A phenylalanine on a beta strand, with an asparagine in a neighbouring loop, marks the site addressed here on MxaD, a protein from Gammaproteobacteria. All structures and outcomes below come from a prediction model, and real binding may differ.

Target sequence: MKVIKNLRYNIKHKIKICSSLILALTLLGCNSMPSATEKLSVERTLVIHAAANEVWAFTGGWTGIDNLAPTVITSILSNGNEIGSFRKVNLKGGGIVEETMVDKSETSYSYIITKSPLPLSNYTSTISVKDLGNGSSEFSWKSNFRADGVSDAEAIKVIAGLYEGSLEVLKKRYSYTNKK

Starting binder, a 94-residue minibinder: SRRERRRRLLREAPEDRLRLIESIVDEERRRLDDDDDDDDDDDADRADRGWIIESAEDYERRLRAARRNPGGNRREIRVLERALVSAAEALLRL

Modelled complex:
Amino acid sequence: MKVIKNLRYNIKHKIKICSSLILALTLLGCNSMPSATEKLSVERTLVIHAAANEVWAFTGGWTGIDNLAPTVITSILSNGNEIGSFRKVNLKGGGIVEETMVDKSETSYSYIITKSPLPLSNYTSTISVKDLGNGSSEFSWKSNFRADGVSDAEAIKVIAGLYEGSLEVLKKRYSYTNKK
Amino acid sequence: SRRERRRRLLREAPEDRLRLIESIVDEERRRLDDDDDDDDDDDADRADRGWIIESAEDYERRLRAARRNPGGNRREIRVLERALVSAAEALLRL
Repeated sequence: MKVIKNLRYNIKHKIKICSSLILALTLLGCNSMPSATEKLSVERTLVIHAAANEVWAFTGGWTGIDNLAPTVITSILSNGNEIGSFRKVNLKGGGIVEETMVDKSETSYSYIITKSPLPLSNYTSTISVKDLGNGSSEFSWKSNFRADGVSDAEAIKVIAGLYEGSLEVLKKRYSYTNKK
Repeated sequence: SRRERRRRLLREAPEDRLRLIESIVDEERRRLDDDDDDDDDDDADRADRGWIIESAEDYERRLRAARRNPGGNRREIRVLERALVSAAEALLRL
């Protein structure tokens, strides 16, 4: 009886030490655990047989982003067209996305989402048009973000679907590039 | 004096600028609430002011929350501060 009690005590003591060590290693392991919300990237591009300034006039309006997503966006409000300006993008079905412009050039702007029903966070994006010469240009819509409440694949699908839909709009508008 | 406040907005130190912005937004909220009975006003201009005021008030709340952890929220703080300057400038132009 006494030998068994001493063995149980020693086992309890060693289990306590191992539990504390395992907890400490588990906390260190949590720091090394891959994030389920790893940084994701989506980019879609289209070569358009039209001048960059003409393509930018259609694609580059801060209050004209519904040109790129006419079946998704119902209305847009904005307080300006400068770095720091923000827009409220009303979606079909009642969702609202709020975005702030953080960078701008003659044929590009960058923005971040500050409020959104979309299943993502830390979204930063750039819309741009690059002159390729010979009357051609390249439209680009790219972003970085993290999944929020959904898988990485599902978050990517949401954003890629938006961009791919926009490329279809541009293909129809410009009869997409005749250059091959 | 809207002109004087706009000039101050562009030149003030960051801490004084935020207090000025909050004052502008509070005054514009009060003016909007006083004007809600006047159907002769331009409804588009009133709607633009209302939306900008509401957004600025929300951004003020979110900025205060983000500043409770400034090291972890530096990007959000910077963006909200830019948006608030933009909101105040727009309100002073209207």

The binder meets the target with its third and fourth helices. Each design edits the parent, the best binder so far. Residues belong to the binder unless marked as the target's.

Design 1. Ile52 in helix 3 packs on target Asn79, while Ser86 in helix 4 hydrogen-bonds to that asparagine and rests on target Gly84. What do Ile52Val and Ser86Met do?

Result: Predicted binding is greatly reduced, with no reliable docking, and the parent stays. Methionine lacks serine's hydroxyl and may crowd the loop, though the shorter valine could also contribute.

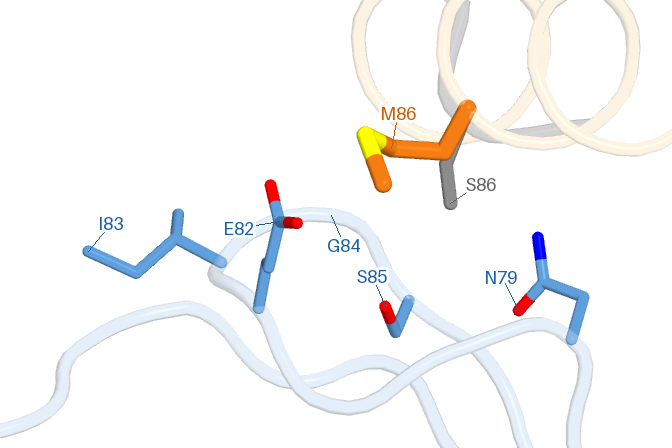
Ser86Met overlaid on the parent's pose near target Asn79 and Gly84, with the old side chain gray, the new one orange and target residues blue. Only one of the repeated predictions is pictured each time, with dashes for its possible hydrogen bonds; the text follows the consensus of the predictions, so the two can differ.

Design 2. Trp51 in helix 3 covers target Leu77, Ser78, Asn79, Phe86 and Lys88. Arg82 in helix 4 hydrogen-bonds to the backbone of target Val102. How do Trp51Thr and Arg82Thr fare?

Result: This is expected to be a much weaker binder, and its placement is uncertain. Threonine probably cannot replace either the broad ring or the long arginine. Both edits are dropped.

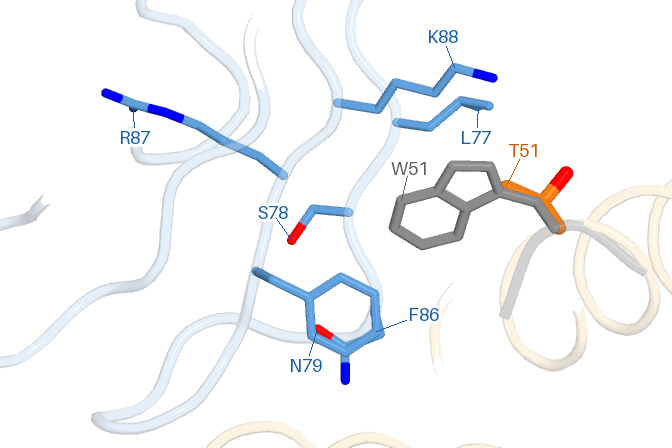
Trp51Thr overlaid on the parent's pose beside target Leu77, Phe86 and Lys88.

Design 3. Ala87 in helix 4 lies against target Phe86, and Arg82 reaches target Val102. What follows from Arg82Tyr with Ala87Gln?

Result: The pair is predicted to be very harmful, leaving no convincing complex, and is discarded. Glutamine may be too large for the alanine's space, but its effect cannot be separated from the tyrosine's.

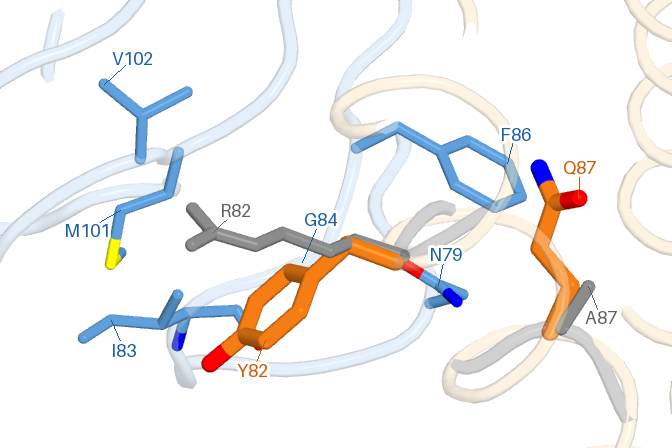
Arg82Tyr and Ala87Gln overlaid on the parent's pose near target Phe86 and Val102.

Design 4. Arg75 in helix 4 hydrogen-bonds to target Thr124, and Ile52 touches target Asn79. What if both become aromatic, through Ile52Phe and Arg75Tyr?

Result: The design is predicted to bind far more weakly and finds no dependable position. One or both rigid rings may fit poorly. The parent stands.

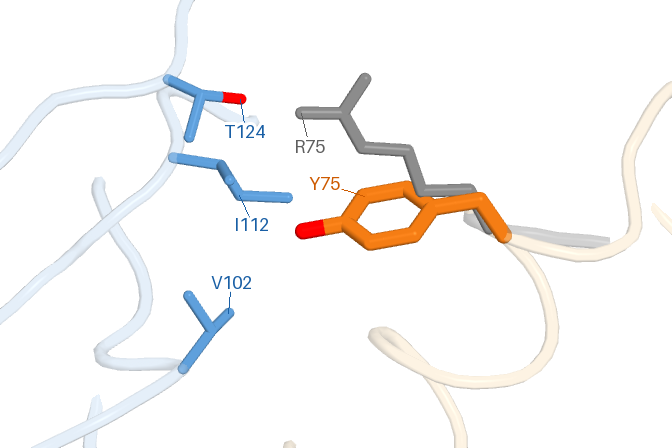
Arg75Tyr overlaid on the parent's pose near target Ile112 and Thr124.

Design 5. Arg82 bonds to the backbone of target Val102, and Ser86 to target Asn79. What is the effect of Arg82Lys and Ser86Gly?

Result: They are predicted to be strongly deleterious, with no trustworthy binding mode, and are not kept. Lysine preserves the charge, whereas glycine removes a hydroxyl and tends to destabilize helices, making it the likelier cause.

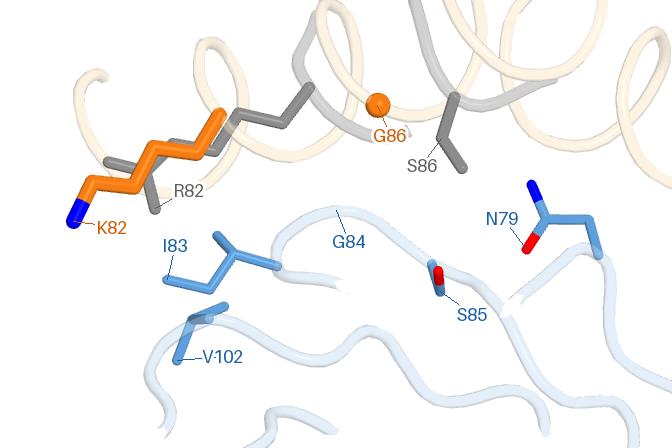
Ser86Gly and Arg82Lys with target Asn79, Gly84 and Val102.

Design 6. Trp51 spans the patch around target Leu77 and Phe86, and Arg75 contacts target Thr124. How does the binder respond to Trp51Phe and Arg75Tyr?

Result: Predicted binding is sharply reduced and the docking is unresolved, so the parent remains. Phenylalanine may cover too little surface, but Arg75Tyr also appears in design 4 and could be responsible.

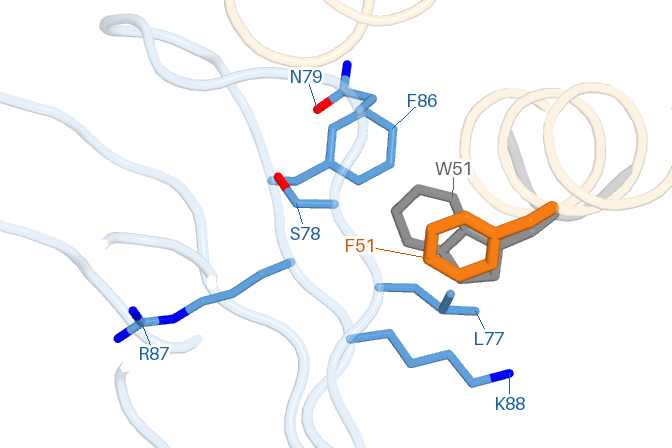
Trp51Phe overlaid on the parent's pose beside target Leu77, Phe86 and Lys88.

Design 7. Ser86 bonds to target Asn79, which Ala90 in helix 4 only grazes. What comes of Ser86Met with Ala90Asn?

Result: A much weaker binder is expected, with no settled placement, and it is set aside. Every replacement of Ser86 has accompanied a large predicted loss, suggesting that a small polar residue suits this loop, although none was tested alone.

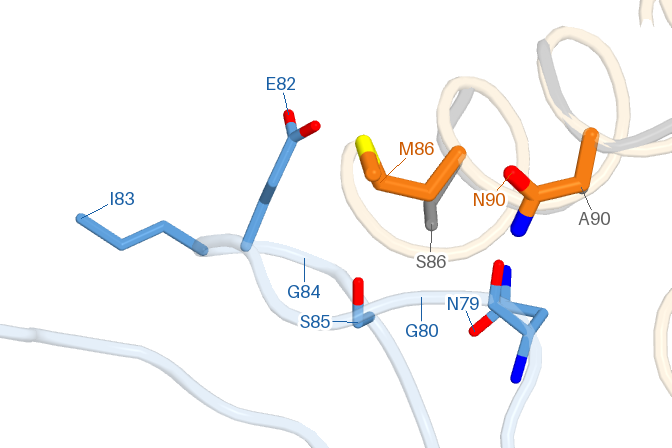
Ser86Met and Ala90Asn overlaid on the parent's pose near target Asn79 and Gly84.

Design 8. Val79 in helix 4 packs on target Thr100, and Trp51 on the patch including target Leu77 and Phe86. What happens with Trp51Glu and Val79Ile?

Result: The edits are predicted to be highly deleterious, yield no credible complex and are dropped. Isoleucine adds just one carbon, so the likelier problem is a charged glutamate replacing a large ring on partly nonpolar surface.

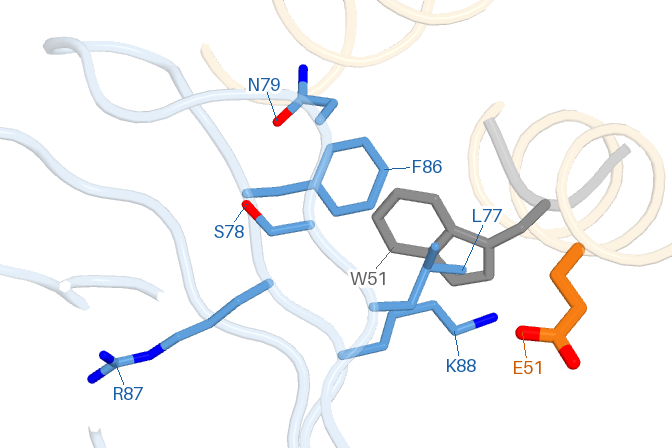
Trp51Glu with target Leu77, Phe86 and Lys88.

Design 9. Arg6 in helix 1 makes no lasting target contact, while Ser55 in helix 3 touches target Phe86. What do Arg6Phe and Ser55Thr bring?

Result: Predicted binding is improved, and this becomes the parent. Thr55 still packs on target Phe86, Phe6 stays off the interface, and Tyr59 gains a hydrogen bond to target Thr114. Threonine's extra methyl may fit the ring more snugly, though an indirect effect of Phe6 is possible.

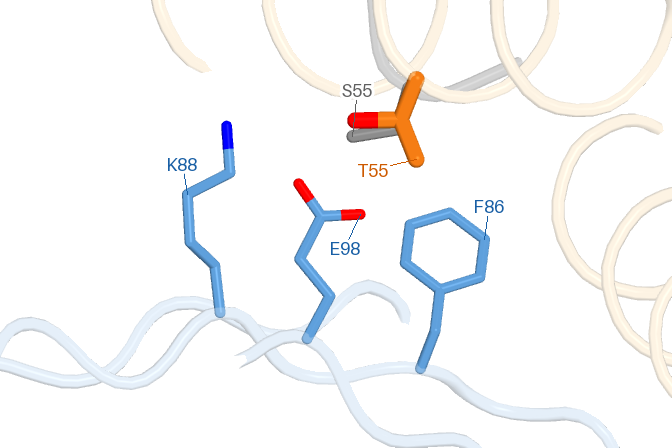
Ser55Thr with target Phe86, Lys88 and Glu98.

Design 10. Tyr59 in helix 3 packs on target Phe86 and hydrogen-bonds to target Glu98 and Thr114. Arg75 now only brushes target Asn122 and Thr124. How do Tyr59Phe and Arg75Thr compare?

Result: The design is predicted to bind much more tightly and is the new parent. Phe59 packs on target Phe86 and Thr114, and Thr75 has no regular contact. Val79 leaves target Thr100, and Arg82 loses its bond to target Val102. Hydrogen bonds must repay the cost of shedding water, so a plain ring may suit this spot better, but either edit could drive the gain.

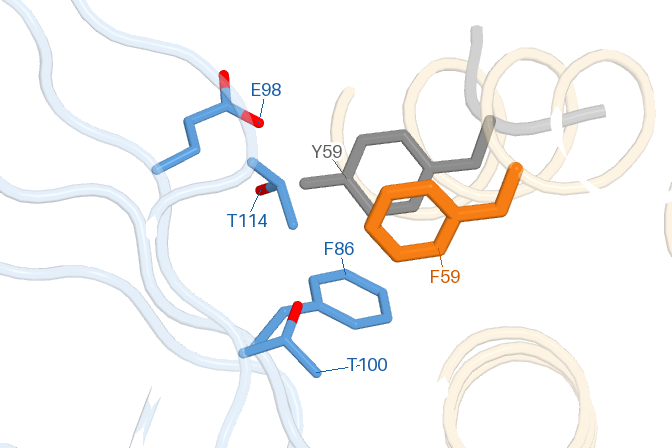
Tyr59Phe with target Phe86, Glu98 and Thr114.

Design 11. Val79 now rests on target Val102, and Ala90 skims target Asn79. What is the outcome of Val79Ile and Ala90Ser?

Result: The pair is predicted to be neutral and is not adopted. Ile79 touches target Val102 and Ile112, and Ser90 hydrogen-bonds to the side chain and backbone of target Asn79. These added contacts bring no evident net gain.

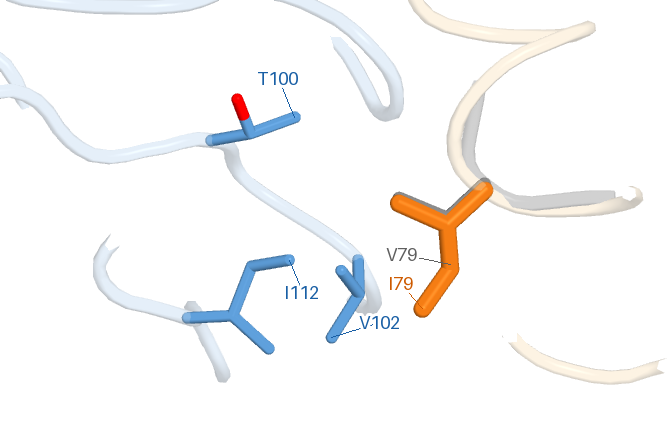
Val79Ile with target Thr100, Val102 and Ile112.

Design 12. Neither Leu9 in helix 1 nor Ala65 in helix 3 consistently touches the target. What do Leu9Arg and Ala65Arg do?

Result: Predicted binding is essentially unchanged, probably because neither arginine engages the target either. The parent is retained.

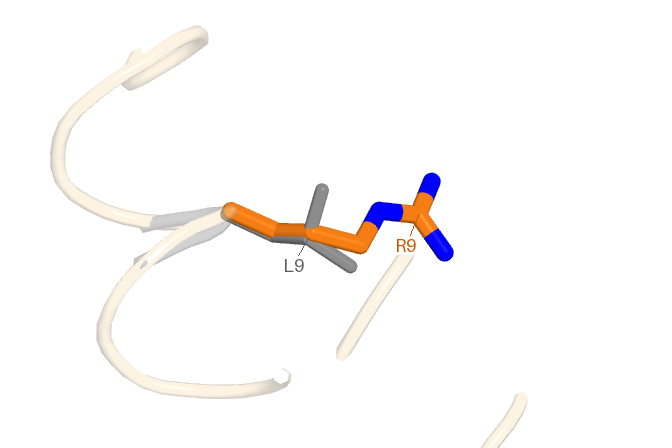
Leu9Arg, with no target residue near enough to draw.

Design 13. Asp35 lies in a loop with no stable target contact, and Val79 meets target Val102. How does Asp35Gly with Val79Ile fare?

Result: The edits are predicted to be harmless, but are not carried forward. Gly35 remains off the interface, and Ile79 again adds target Ile112. This position appears to accept either branched side chain, which points to Trp51Glu as the trouble in design 8.

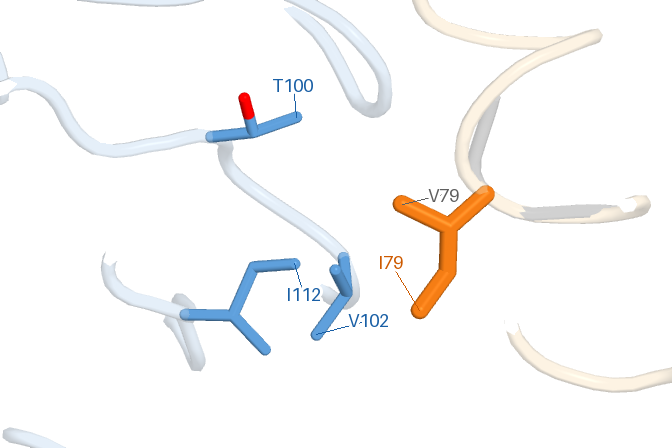
Val79Ile beside target Val102 and Ile112.

Design 14. Arg62 in helix 3 hydrogen-bonds to the backbone of target Thr114, while Arg82 lightly touches target Ile83, Gly84 and Val102. What follows from Arg62Gln and Arg82Lys?

Result: This is expected to be a weaker binder, so the parent stays. Gln62 holds no contact, and Lys82 still grazes target Ile83 and Gly84. The likelier cause is the shorter glutamine failing to reach the backbone.

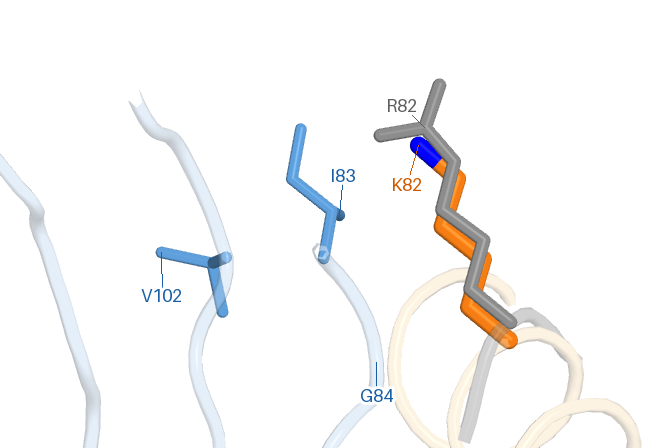
Arg82Lys with target Ile83, Gly84 and Val102.

Design 15. Phe59 packs on target Phe86 and Thr114, and Ala87 also touches target Phe86. What is the effect of Phe59Tyr and Ala87Tyr?

Result: The design is predicted to bind far more weakly, cannot be placed reliably and is discarded. Earlier parents dock with Tyr59, so crowding by Tyr87 is a plausible cause, consistent with Ala87Gln in design 3.

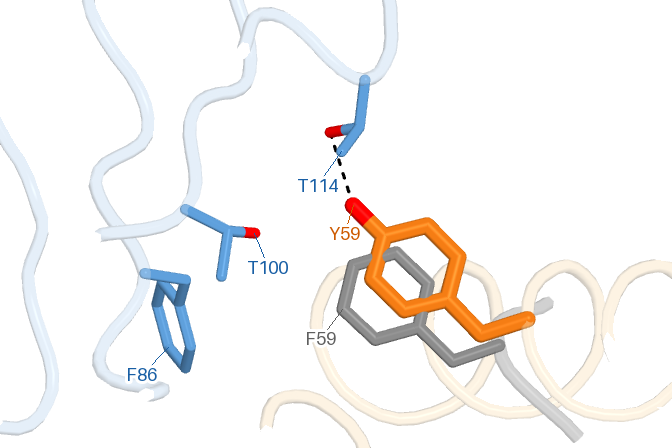
Phe59Tyr overlaid on the parent's pose near target Phe86 and Thr114.

Design 16. Glu89 in helix 4 sits near the like-charged target Glu82, and Ala90 just reaches target Asn79. What do Glu89Arg and Ala90Ser do?

Result: They are predicted to be beneficial, and both are kept. Ser90 bonds to the side chain and backbone of target Asn79, while Arg89 forms no persistent contact. Since the same serine bonds give no net gain in design 11, relief of charge repulsion may matter, alone or together with them.

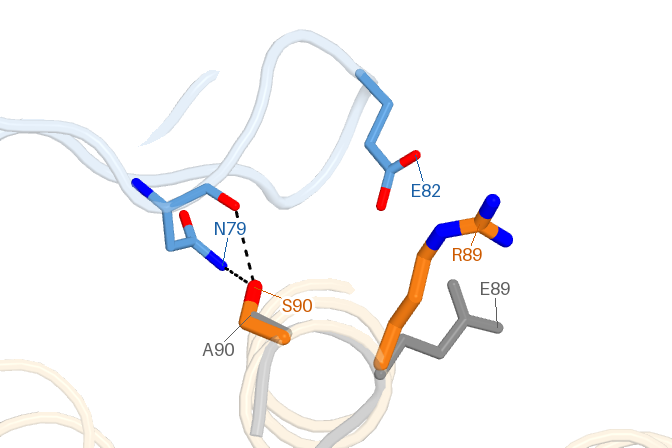
Ala90Ser and Glu89Arg with target Asn79 and Glu82.

Design 16 is the best overall and is expected to be a much stronger binder than the start, with a confidently modelled interface. It carries Arg6Phe, Ser55Thr, Tyr59Phe, Arg75Thr, Glu89Arg and Ala90Ser.

Final binder: SRRERFRRLLREAPEDRLRLIESIVDEERRRLDDDDDDDDDDDADRADRGWIIETAEDFERRLRAARRNPGGNRTEIRVLERALVSAARSLLRL

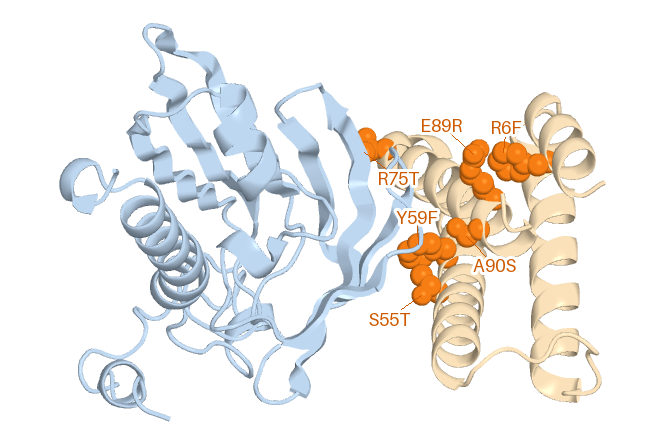
The final complex, with the target pale blue, the binder pale orange and side chains that differ from the start as orange spheres.

The predictions favor surrounding target Phe86 with closely fitted, mostly nonpolar groups: a broad tryptophan at binder position 51, isoleucine at 52, threonine at 55, phenylalanine at 59 and a small alanine at 87. In the final model, Trp51 also covers target Leu77 and Lys88 and hydrogen-bonds to target Glu98. Target Asn79 is best met by small hydrogen-bonding residues, the serines at 86 and 90. A long arginine at 62 reaches the backbone of target Thr114, and valine or isoleucine at 79 suits target Val102.

With the caution that every edit comes in a pair, the predictions argue against shrinking Trp51, replacing Ser86, enlarging Ala87, shortening Arg62, putting tyrosine at 75 or leaving a negative charge at 89 near target Glu82.